# Side-chain swaps in a minibinder against methionine sulfoxide reductase

A loop tryptophan, with its broad indole ring, stood out at this site on a bacterial peptide-methionine (R)-S-oxide reductase. A second tryptophan, a phenylalanine and several charged residues shared the surface, which a 79-residue minibinder met with its second helix.

Target sequence: MNRRTLLAGFLALPALPVMSRLSLADTHEVGMSFEPLDVPHSFWKDKVSAEAFEVLFEEATERPDSSPLDKVYDAGTYICAACYLPLFRSEDKFDSGTGWPSFTQPIKGHMGTKQDFKLIWPRTEYHCARCGGHQGHVFKDGPPPTGERWCNNGVALRFVPENETLPELRA

Starting binder: MEVFKQFKKEIKAAVEKSIIKPDVPIGDRLNTIIERMSLELGDMKKNGASSEDIESLEELIEIAKNSQLSIIIRYLAEQ

This is the structural model for those sequences.
Amino acid sequence: MNRRTLLAGFLALPALPVMSRLSLADTHEVGMSFEPLDVPHSFWKDKVSAEAFEVLFEEATERPDSSPLDKVYDAGTYICAACYLPLFRSEDKFDSGTGWPSFTQPIKGHMGTKQDFKLIWPRTEYHCARCGGHQGHVFKDGPPPTGERWCNNGVALRFVPENETLPELRA
Amino acid sequence: MEVFKQFKKEIKAAVEKSIIKPDVPIGDRLNTIIERMSLELGDMKKNGASSEDIESLEELIEIAKNSQLSIIIRYLAEQ
């Protein structure tokens, strides 16, 4: 958790030690612990749709405007379609105009990244940190406050409305 | 064809934004447009579009992928 140490050396209080102050307004951290999965990609073939499998485990890109999640702005959580790890919060979703669901940032610690050289311009690929399933690419042309656009394949996500309990992680 | 004109308009807009805000890499503004053009090109080939339309979109993709801003600007002005 996030705390600031103050220069508090003038006071010798017997109370709690001075710690970094946790901001209650810092809603972007989920705080979920998980272990990376050690399963072959074929494990997922009968658990997700064929289209989701191609995106998650064969790095395909869904067609623009093909996912209904592009138009969803209801409050809730976007979880990995394979392993159900929470990946994005609805408050970080924005309309990028690209035809793909887009976010200003992921849930901290829940994405892995790698460089992608499929185009001559290097891209930063990102994937679910738990199952390794490909999710999309992140760019620096996004809106404030992050300046980032996390461009996601909607078929690789599942939306869970805020009034529903998140499913247990799958695997 | 109309989709070709729309992509040229989008590339022009991305280039103009890159001039105004040069701290964002031009590739980050162009990559998603290039991905959309590549998918459209695949559809054109599957649907038997004319060789002229296919070659025109292939050329636009190549210019967007491999050219400095000044070259992209000049290409778009040549309509």
């Amino acid at each position: 958790m996030n705390r600031r140490t103050l220069l508090a050396g003038f006071l010798a209080l017997p109370a709690l030690p001075v710690m970094s102050r946790l901001s209650l307004a810092d809603t972007h951290e989920v705080g979920m612990s998980f272990e990376p999965l050690d399963v072959p990609h074929s494990f997922w073939k009968d658990k997700v749709s064929a289209e989701a499998f191609e995106v998650l485990f064969e790095e395909a890109t869904e067609r623009p405007d093909s996912s209904p999640l592009d138009k969803v702005y209801d409050a809730g959580t976007y979880i990995c379609a394979a392993c159900y790890l929470p990946l994005f919060r609805s408050e970080d979703k924005f309309d990028s105009g690209t035809g793909w669901p887009s976010f200003t940032q992921p849930i901290k610690g829940h994405m892995g990244t790698k460089q992608d050289f499929k185009l001559i311009w290097p891209r930063t690929e990102y994937h679910c940190a738990r199952c390794g399933g490909h999710q999309g690419h992140v760019f620096k042309d996004g809106p404030p406050p992050t300046g980032e656009r996390w461009c996601n394949n909607g078929v690789a996500l599942r939306f869970v409305p805020e009034n529903e309990t998140l499913p247990e992680l799958r695997a | 064809m109309e989709v070709f004109k729309q992509f040229k308009k989008e590339i022009k807009a991305a280039v103009e934004k890159s001039i105004i805000k040069p701290d964002v890499p031009i590739g980050d503004r162009l990559n998603t447009i290039i991905e959309r053009m590549s998918l459209e090109l695949g559809d054109m080939k599957k649907n038997g579009a004319s060789s002229e339309d296919i070659e025109s979109l292939e050329e636009l993709i190549e210019i967007a992928k491999n050219s400095q801003l000044s070259i992209i600007i000049r290409y778009l002005a040549e309509q």

All structures were computed, and each outcome came from comparing predicted interfaces, with nothing measured. Every step made one swap in the incumbent, the best binder up to that point.

## Glu35→Leu

The computed result for Glu35→Leu was tighter binding. The helix 2 glutamate had formed a hydrogen bond to target Thr61 and a salt bridge with target Arg123; leucine gave up both and rested against target Trp100. Covering the indole was probably worth more than those polar links, which must compete with water. Leu35 was carried forward.

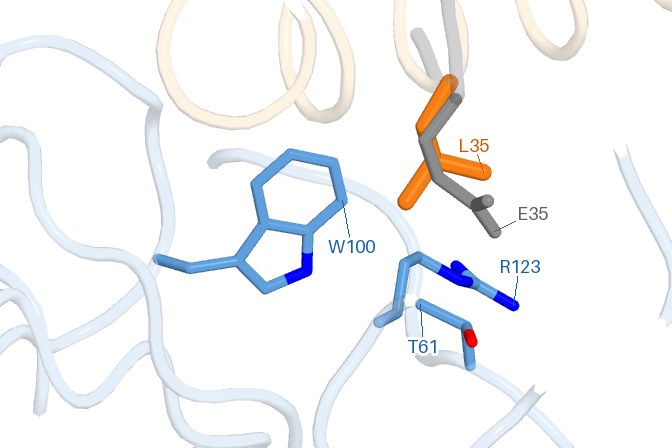
Glu35→Leu with target Thr61, Trp100 and Arg123, the old side chain in gray, the new one in orange and target residues in blue. These views use one predicted model apiece and draw its polar contacts as dashes; some don't hold up in repeat predictions, and the text doesn't count them.

## Leu39→Phe

With Leu39→Phe, the predicted grip on the target tightened. One turn along helix 2, leucine had touched target Pro64 and Trp100, and phenylalanine kept both while reaching Arg63. Binder Arg36 also gained contact with target Pro64, and binder Ser67 with target Trp121. The larger, flat ring seemed to fill this patch better, and it joined the incumbent.

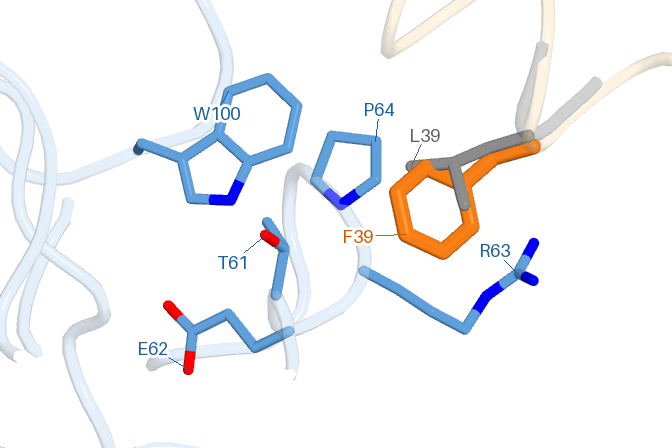
Leu39→Phe with target Thr61, Glu62, Arg63, Pro64 and Trp100.

## Ile34→Asn

Ile34→Asn neither helped nor hurt modelled binding. The helix 2 isoleucine had leaned on target Trp121, whereas asparagine found no lasting partner. That hydrophobic contact was apparently dispensable, and the incumbent stood.

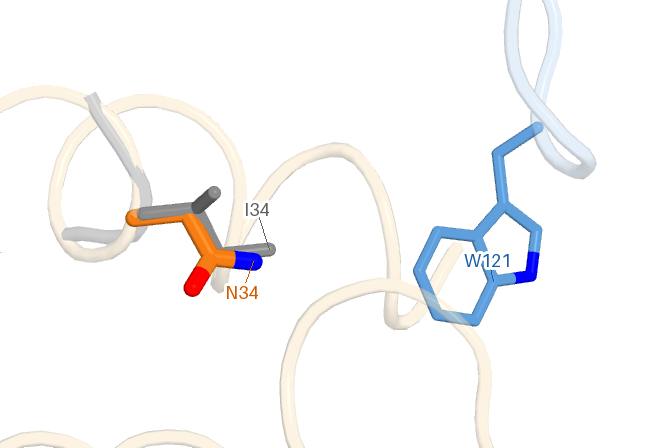
Ile34→Asn with target Trp121.

## Lys65→Ser

The Lys65→Ser variant was predicted to bind about as well as the incumbent. On helix 3, lysine had lain against target Ile120; the short serine only grazed Ile120 and Trp121, and binder Ser67 lost its contact with the latter. These peripheral contacts seemed to matter little, and Lys65 stayed.

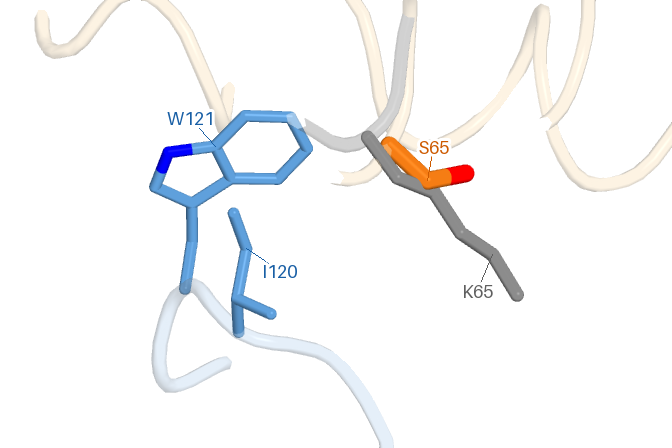
Lys65→Ser with target Ile120 and Trp121.

## Ala64→Gln

For Ala64→Gln, the calculation gave weaker binding. The helix 3 alanine had just brushed target Trp121, and glutamine made no steady contact. The pose shifted: binder Asp28 traded its backbone hydrogen bond with target Arg149 for a bond to Trp121, while binder Ser67 left that ring. The longer side chain may have disturbed how the helices sat, though the contacts gave no clear cause. Alanine was retained.

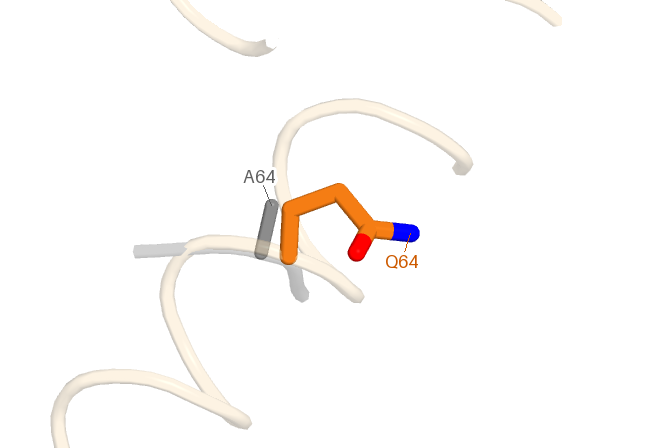
Ala64→Gln, with no target residue close enough to be drawn.

## Pro25→Leu

The modelled grip of the Pro25→Leu variant loosened greatly. Proline, near the start of helix 2, had rested on target Lys140, while leucine met Asp141 in a shifted pose. Binder Val24 lost target Asp141, binder Asp28 switched from target Arg149 to Trp121, and binder Asn31 moved from target Phe139 to Leu119. Proline's rigid ring plausibly helped position this end of the helix, and it stayed.

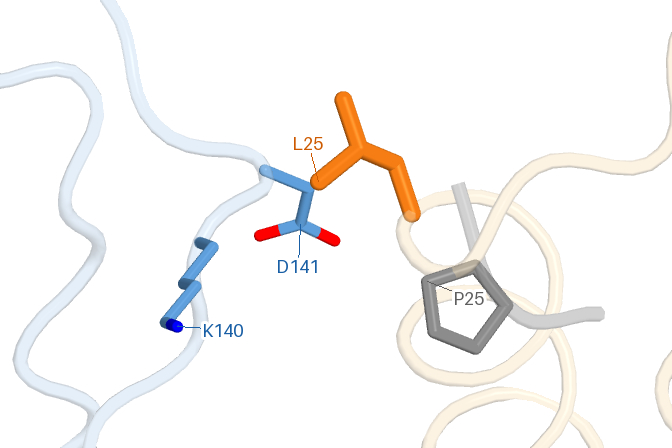
Pro25→Leu with target Lys140 and Asp141, the old binder laid onto the new pose.

## Phe39→Ala

Phe39→Ala hurt predicted binding badly. Of the ring's contacts with target Arg63, Pro64 and Trp100, the methyl group preserved only Pro64. Alanine, leucine and phenylalanine thus ranked in order of size, suggesting that this position rewarded nonpolar coverage. Phe39 remained.

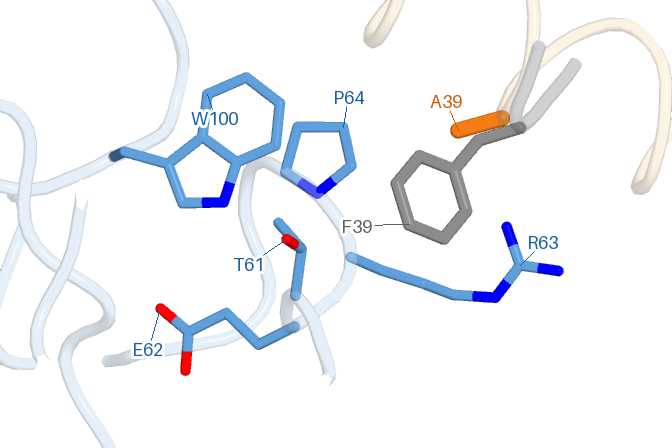
Phe39→Ala with target Thr61, Glu62, Arg63, Pro64 and Trp100.

## Gly27→Leu

Gly27→Leu made a stronger predicted binder than the incumbent. Glycine had scarcely reached target Trp121 from helix 2, but leucine lay against the indole. Binder Val24 and Asp28 also engaged that tryptophan, the latter by a hydrogen bond, and binder Pro25 replaced Val24 against target Asp141. Binder Asp28 lost its backbone bond to target Arg149, and binder Asn31 left target Phe139.

Similar rearrangements had accompanied weaker predictions, so the likelier benefit was leucine's own packing, perhaps aided by its greater helix propensity. This variant became the incumbent.

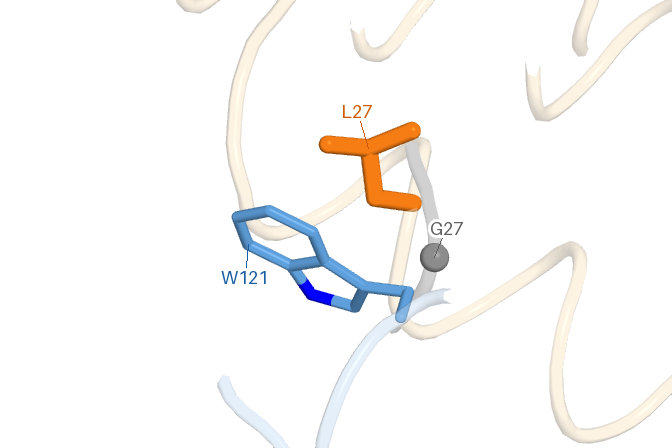
Gly27→Leu with target Trp121.

## Asp28→Gln

Computed binding weakened with Asp28→Gln. Glutamine preserved the helix 2 aspartate's contact with target Phe139 and its hydrogen bond to the Lys140 backbone, but not its bond to Trp121. Binder Val24 also lost target Lys140, and moving binder Arg29 away from the like-charged target Arg149 did not compensate. Either length or lost charge could have been responsible. Asp28 was kept.

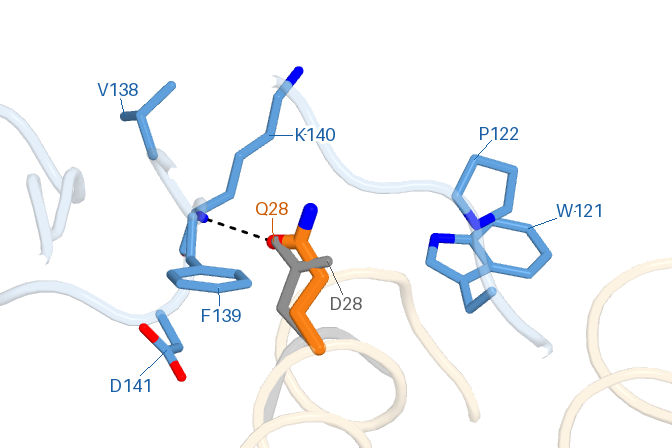
Asp28→Gln with target Trp121, Pro122, Val138, Phe139, Lys140 and Asp141.

## Asp28→Asn

The predicted hold of the Asp28→Asn variant slackened sharply. Asparagine still touched target Phe139, but exchanged the hydrogen bonds to Trp121 and Lys140 for one to Asp141. Binder Val24 and Pro25 both lost contacts, despite gains farther along the helix, including a salt bridge from binder Arg36 to target Asp65. Since asparagine is nearly aspartate's size, the two amides together pointed to the carboxylate, a charged hydrogen-bond acceptor, as the important feature. The incumbent was unchanged.

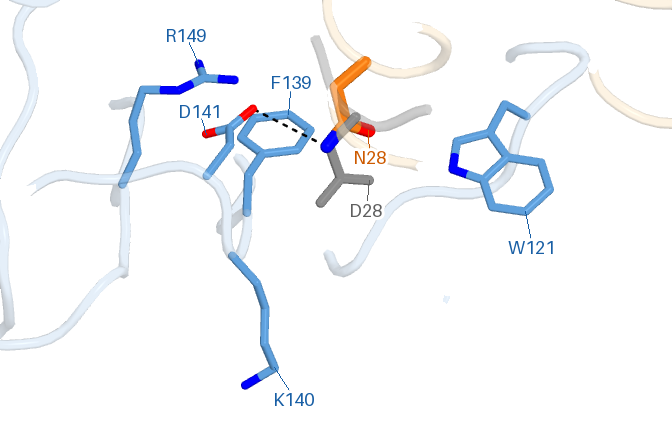
Asp28→Asn with target Trp121, Phe139, Lys140, Asp141 and Arg149.

## Asn31→Ser

Asn31→Ser made little difference to modelled binding. In the middle of helix 2, asparagine had touched target Leu119 and Trp121 and hydrogen-bonded to the latter's backbone; serine merely skimmed Trp121. Those interactions evidently brought little net gain, perhaps because an amide must shed water to make them. Asn31 stayed.

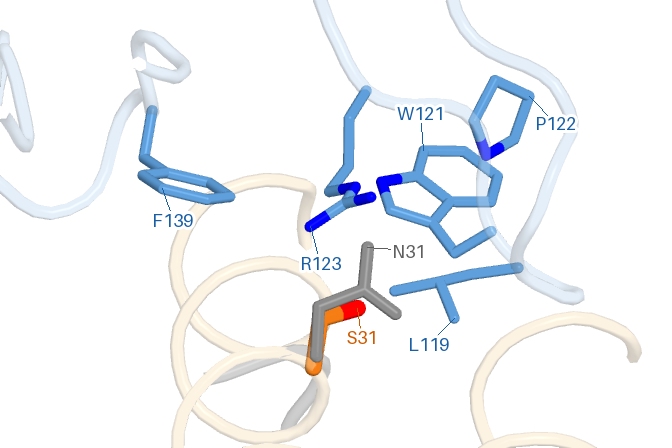
Asn31→Ser with target Leu119, Trp121, Pro122, Arg123 and Phe139.

## Asp43→Glu

The Asp43→Glu variant was an equally effective binder in the prediction. At the far end of the helix 2 contact strip, both acids formed a salt bridge with target Arg63. Glutamate's extra methylene added packing against the arginine without evident benefit, and the swap was not adopted.

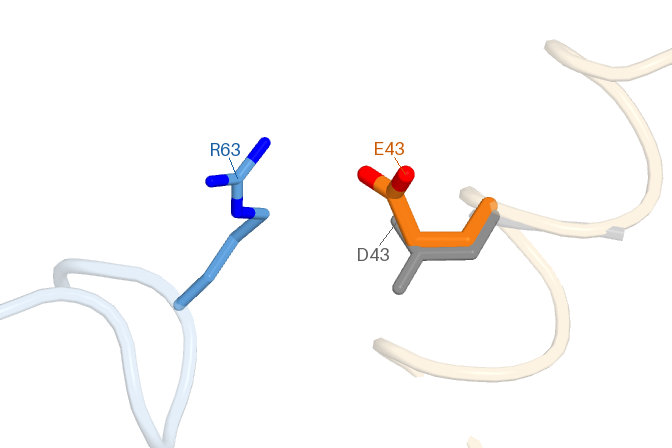
Asp43→Glu with target Arg63.

## Thr32→Gln

The calculation for Thr32→Gln showed much weaker binding. The helix 2 threonine had nestled against target Thr98 and Arg149, hydrogen-bonding to the arginine. Glutamine kept a bond to Arg149 but packed against Trp100 instead. The hydrogen bond alone was therefore not enough, and the compact, branched shape probably mattered. Thr32 was retained.

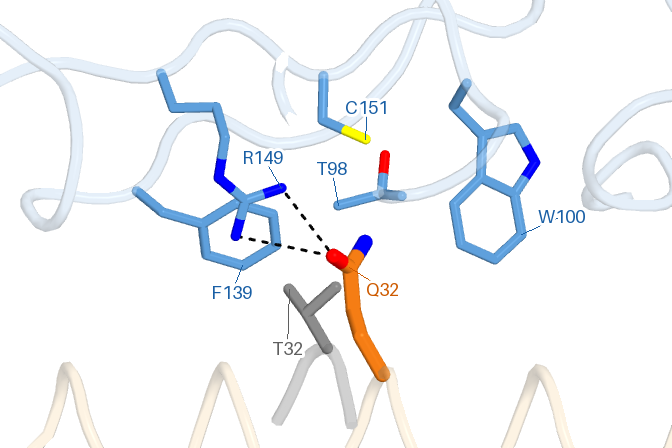
Thr32→Gln with target Thr98, Trp100, Phe139, Arg149 and Cys151.

## Asp43→Trp

With Asp43→Trp, the modelled grip neither tightened nor loosened. The salt bridge to target Arg63 gave way to an indole lying against that arginine. Either the packing replaced the charge pair or this edge position contributed little with any of the residues tried. The incumbent kept Asp43.

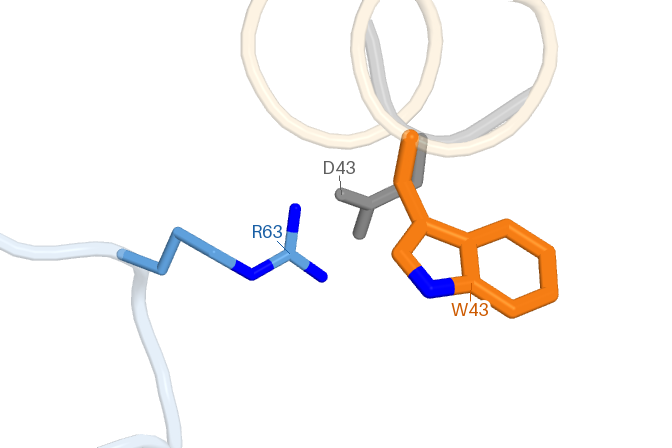
Asp43→Trp with target Arg63.

## Leu69→Ile

Leu69→Ile was neither a help nor a hindrance to predicted binding. The helix 3 leucine had only grazed target Ile120, and isoleucine made fuller contact. As at binder position 65, changing the contact with Ile120 seemed to count for little. Leu69 remained.

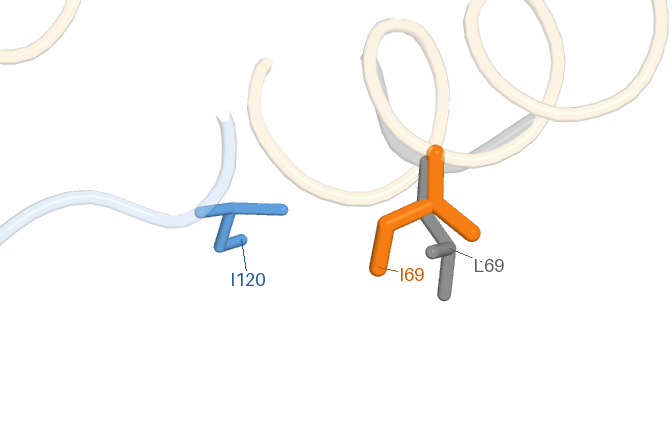
Leu69→Ile with target Ile120.

## Asn31→Lys

Asn31→Lys produced a far weaker predicted binder. Lysine lost asparagine's contacts with target Leu119 and Trp121, including the backbone hydrogen bond, and only brushed Arg123 and Phe139. Serine had surrendered much the same interactions harmlessly, so the penalty more likely came from lysine's length or its positive charge near target Arg123. The swap was discarded.

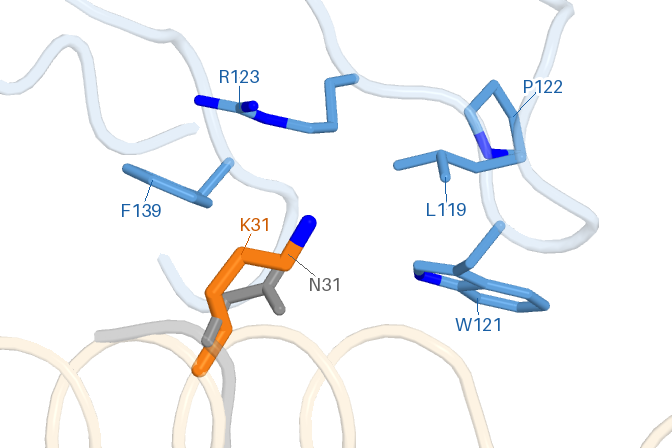
Asn31→Lys with target Leu119, Trp121, Pro122, Arg123 and Phe139.

## The resulting design and the site's preferences

The best design combined Glu35→Leu, Leu39→Phe and Gly27→Leu. It was predicted to bind far better than the starting binder, with a confidently modelled interface.

Final binder: MEVFKQFKKEIKAAVEKSIIKPDVPILDRLNTIILRMSFELGDMKKNGASSEDIESLEELIEIAKNSQLSIIIRYLAEQ

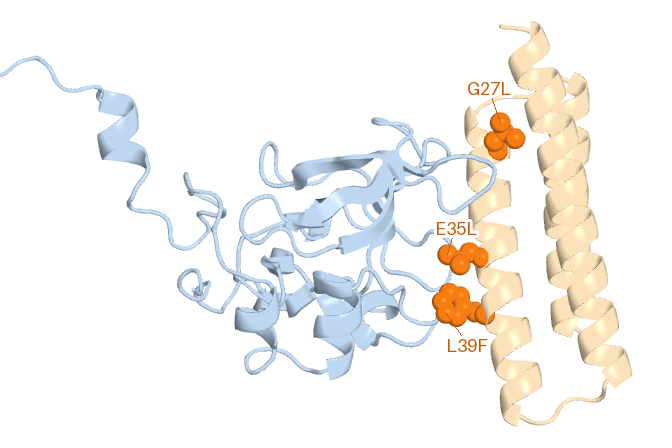
The whole final complex, with the target in pale blue, the binder in pale orange and the side chains that differ from the start as orange spheres.

The predictions favored nonpolar cover for both target tryptophans, supplied mainly by helix 2. Binder Leu35 and Phe39 covered target Trp100, with the aromatic ring extending along the target loop from Thr61 to Pro64. Binder Leu27 lay on target Trp121, alongside binder Val24 and, from helix 3, Ile72 and Tyr75, none of which was varied.

Between these patches, the predictions preferred short polar side chains: a carboxylate at binder position 28 for target Trp121 and the Lys140 backbone, threonine at 32 beside target Thr98 and Arg149, and a small neutral residue at 31. Binder Pro25 and Ala64 were best left alone, as replacing either shifted the pose, while positions 34, 43, 65 and 69 tolerated the swaps tried. The changes to avoid, on these predictions, were shrinking binder Phe39, turning Asp28 into an amide, lengthening Thr32 to glutamine and placing lysine at position 31, near the target's Arg123.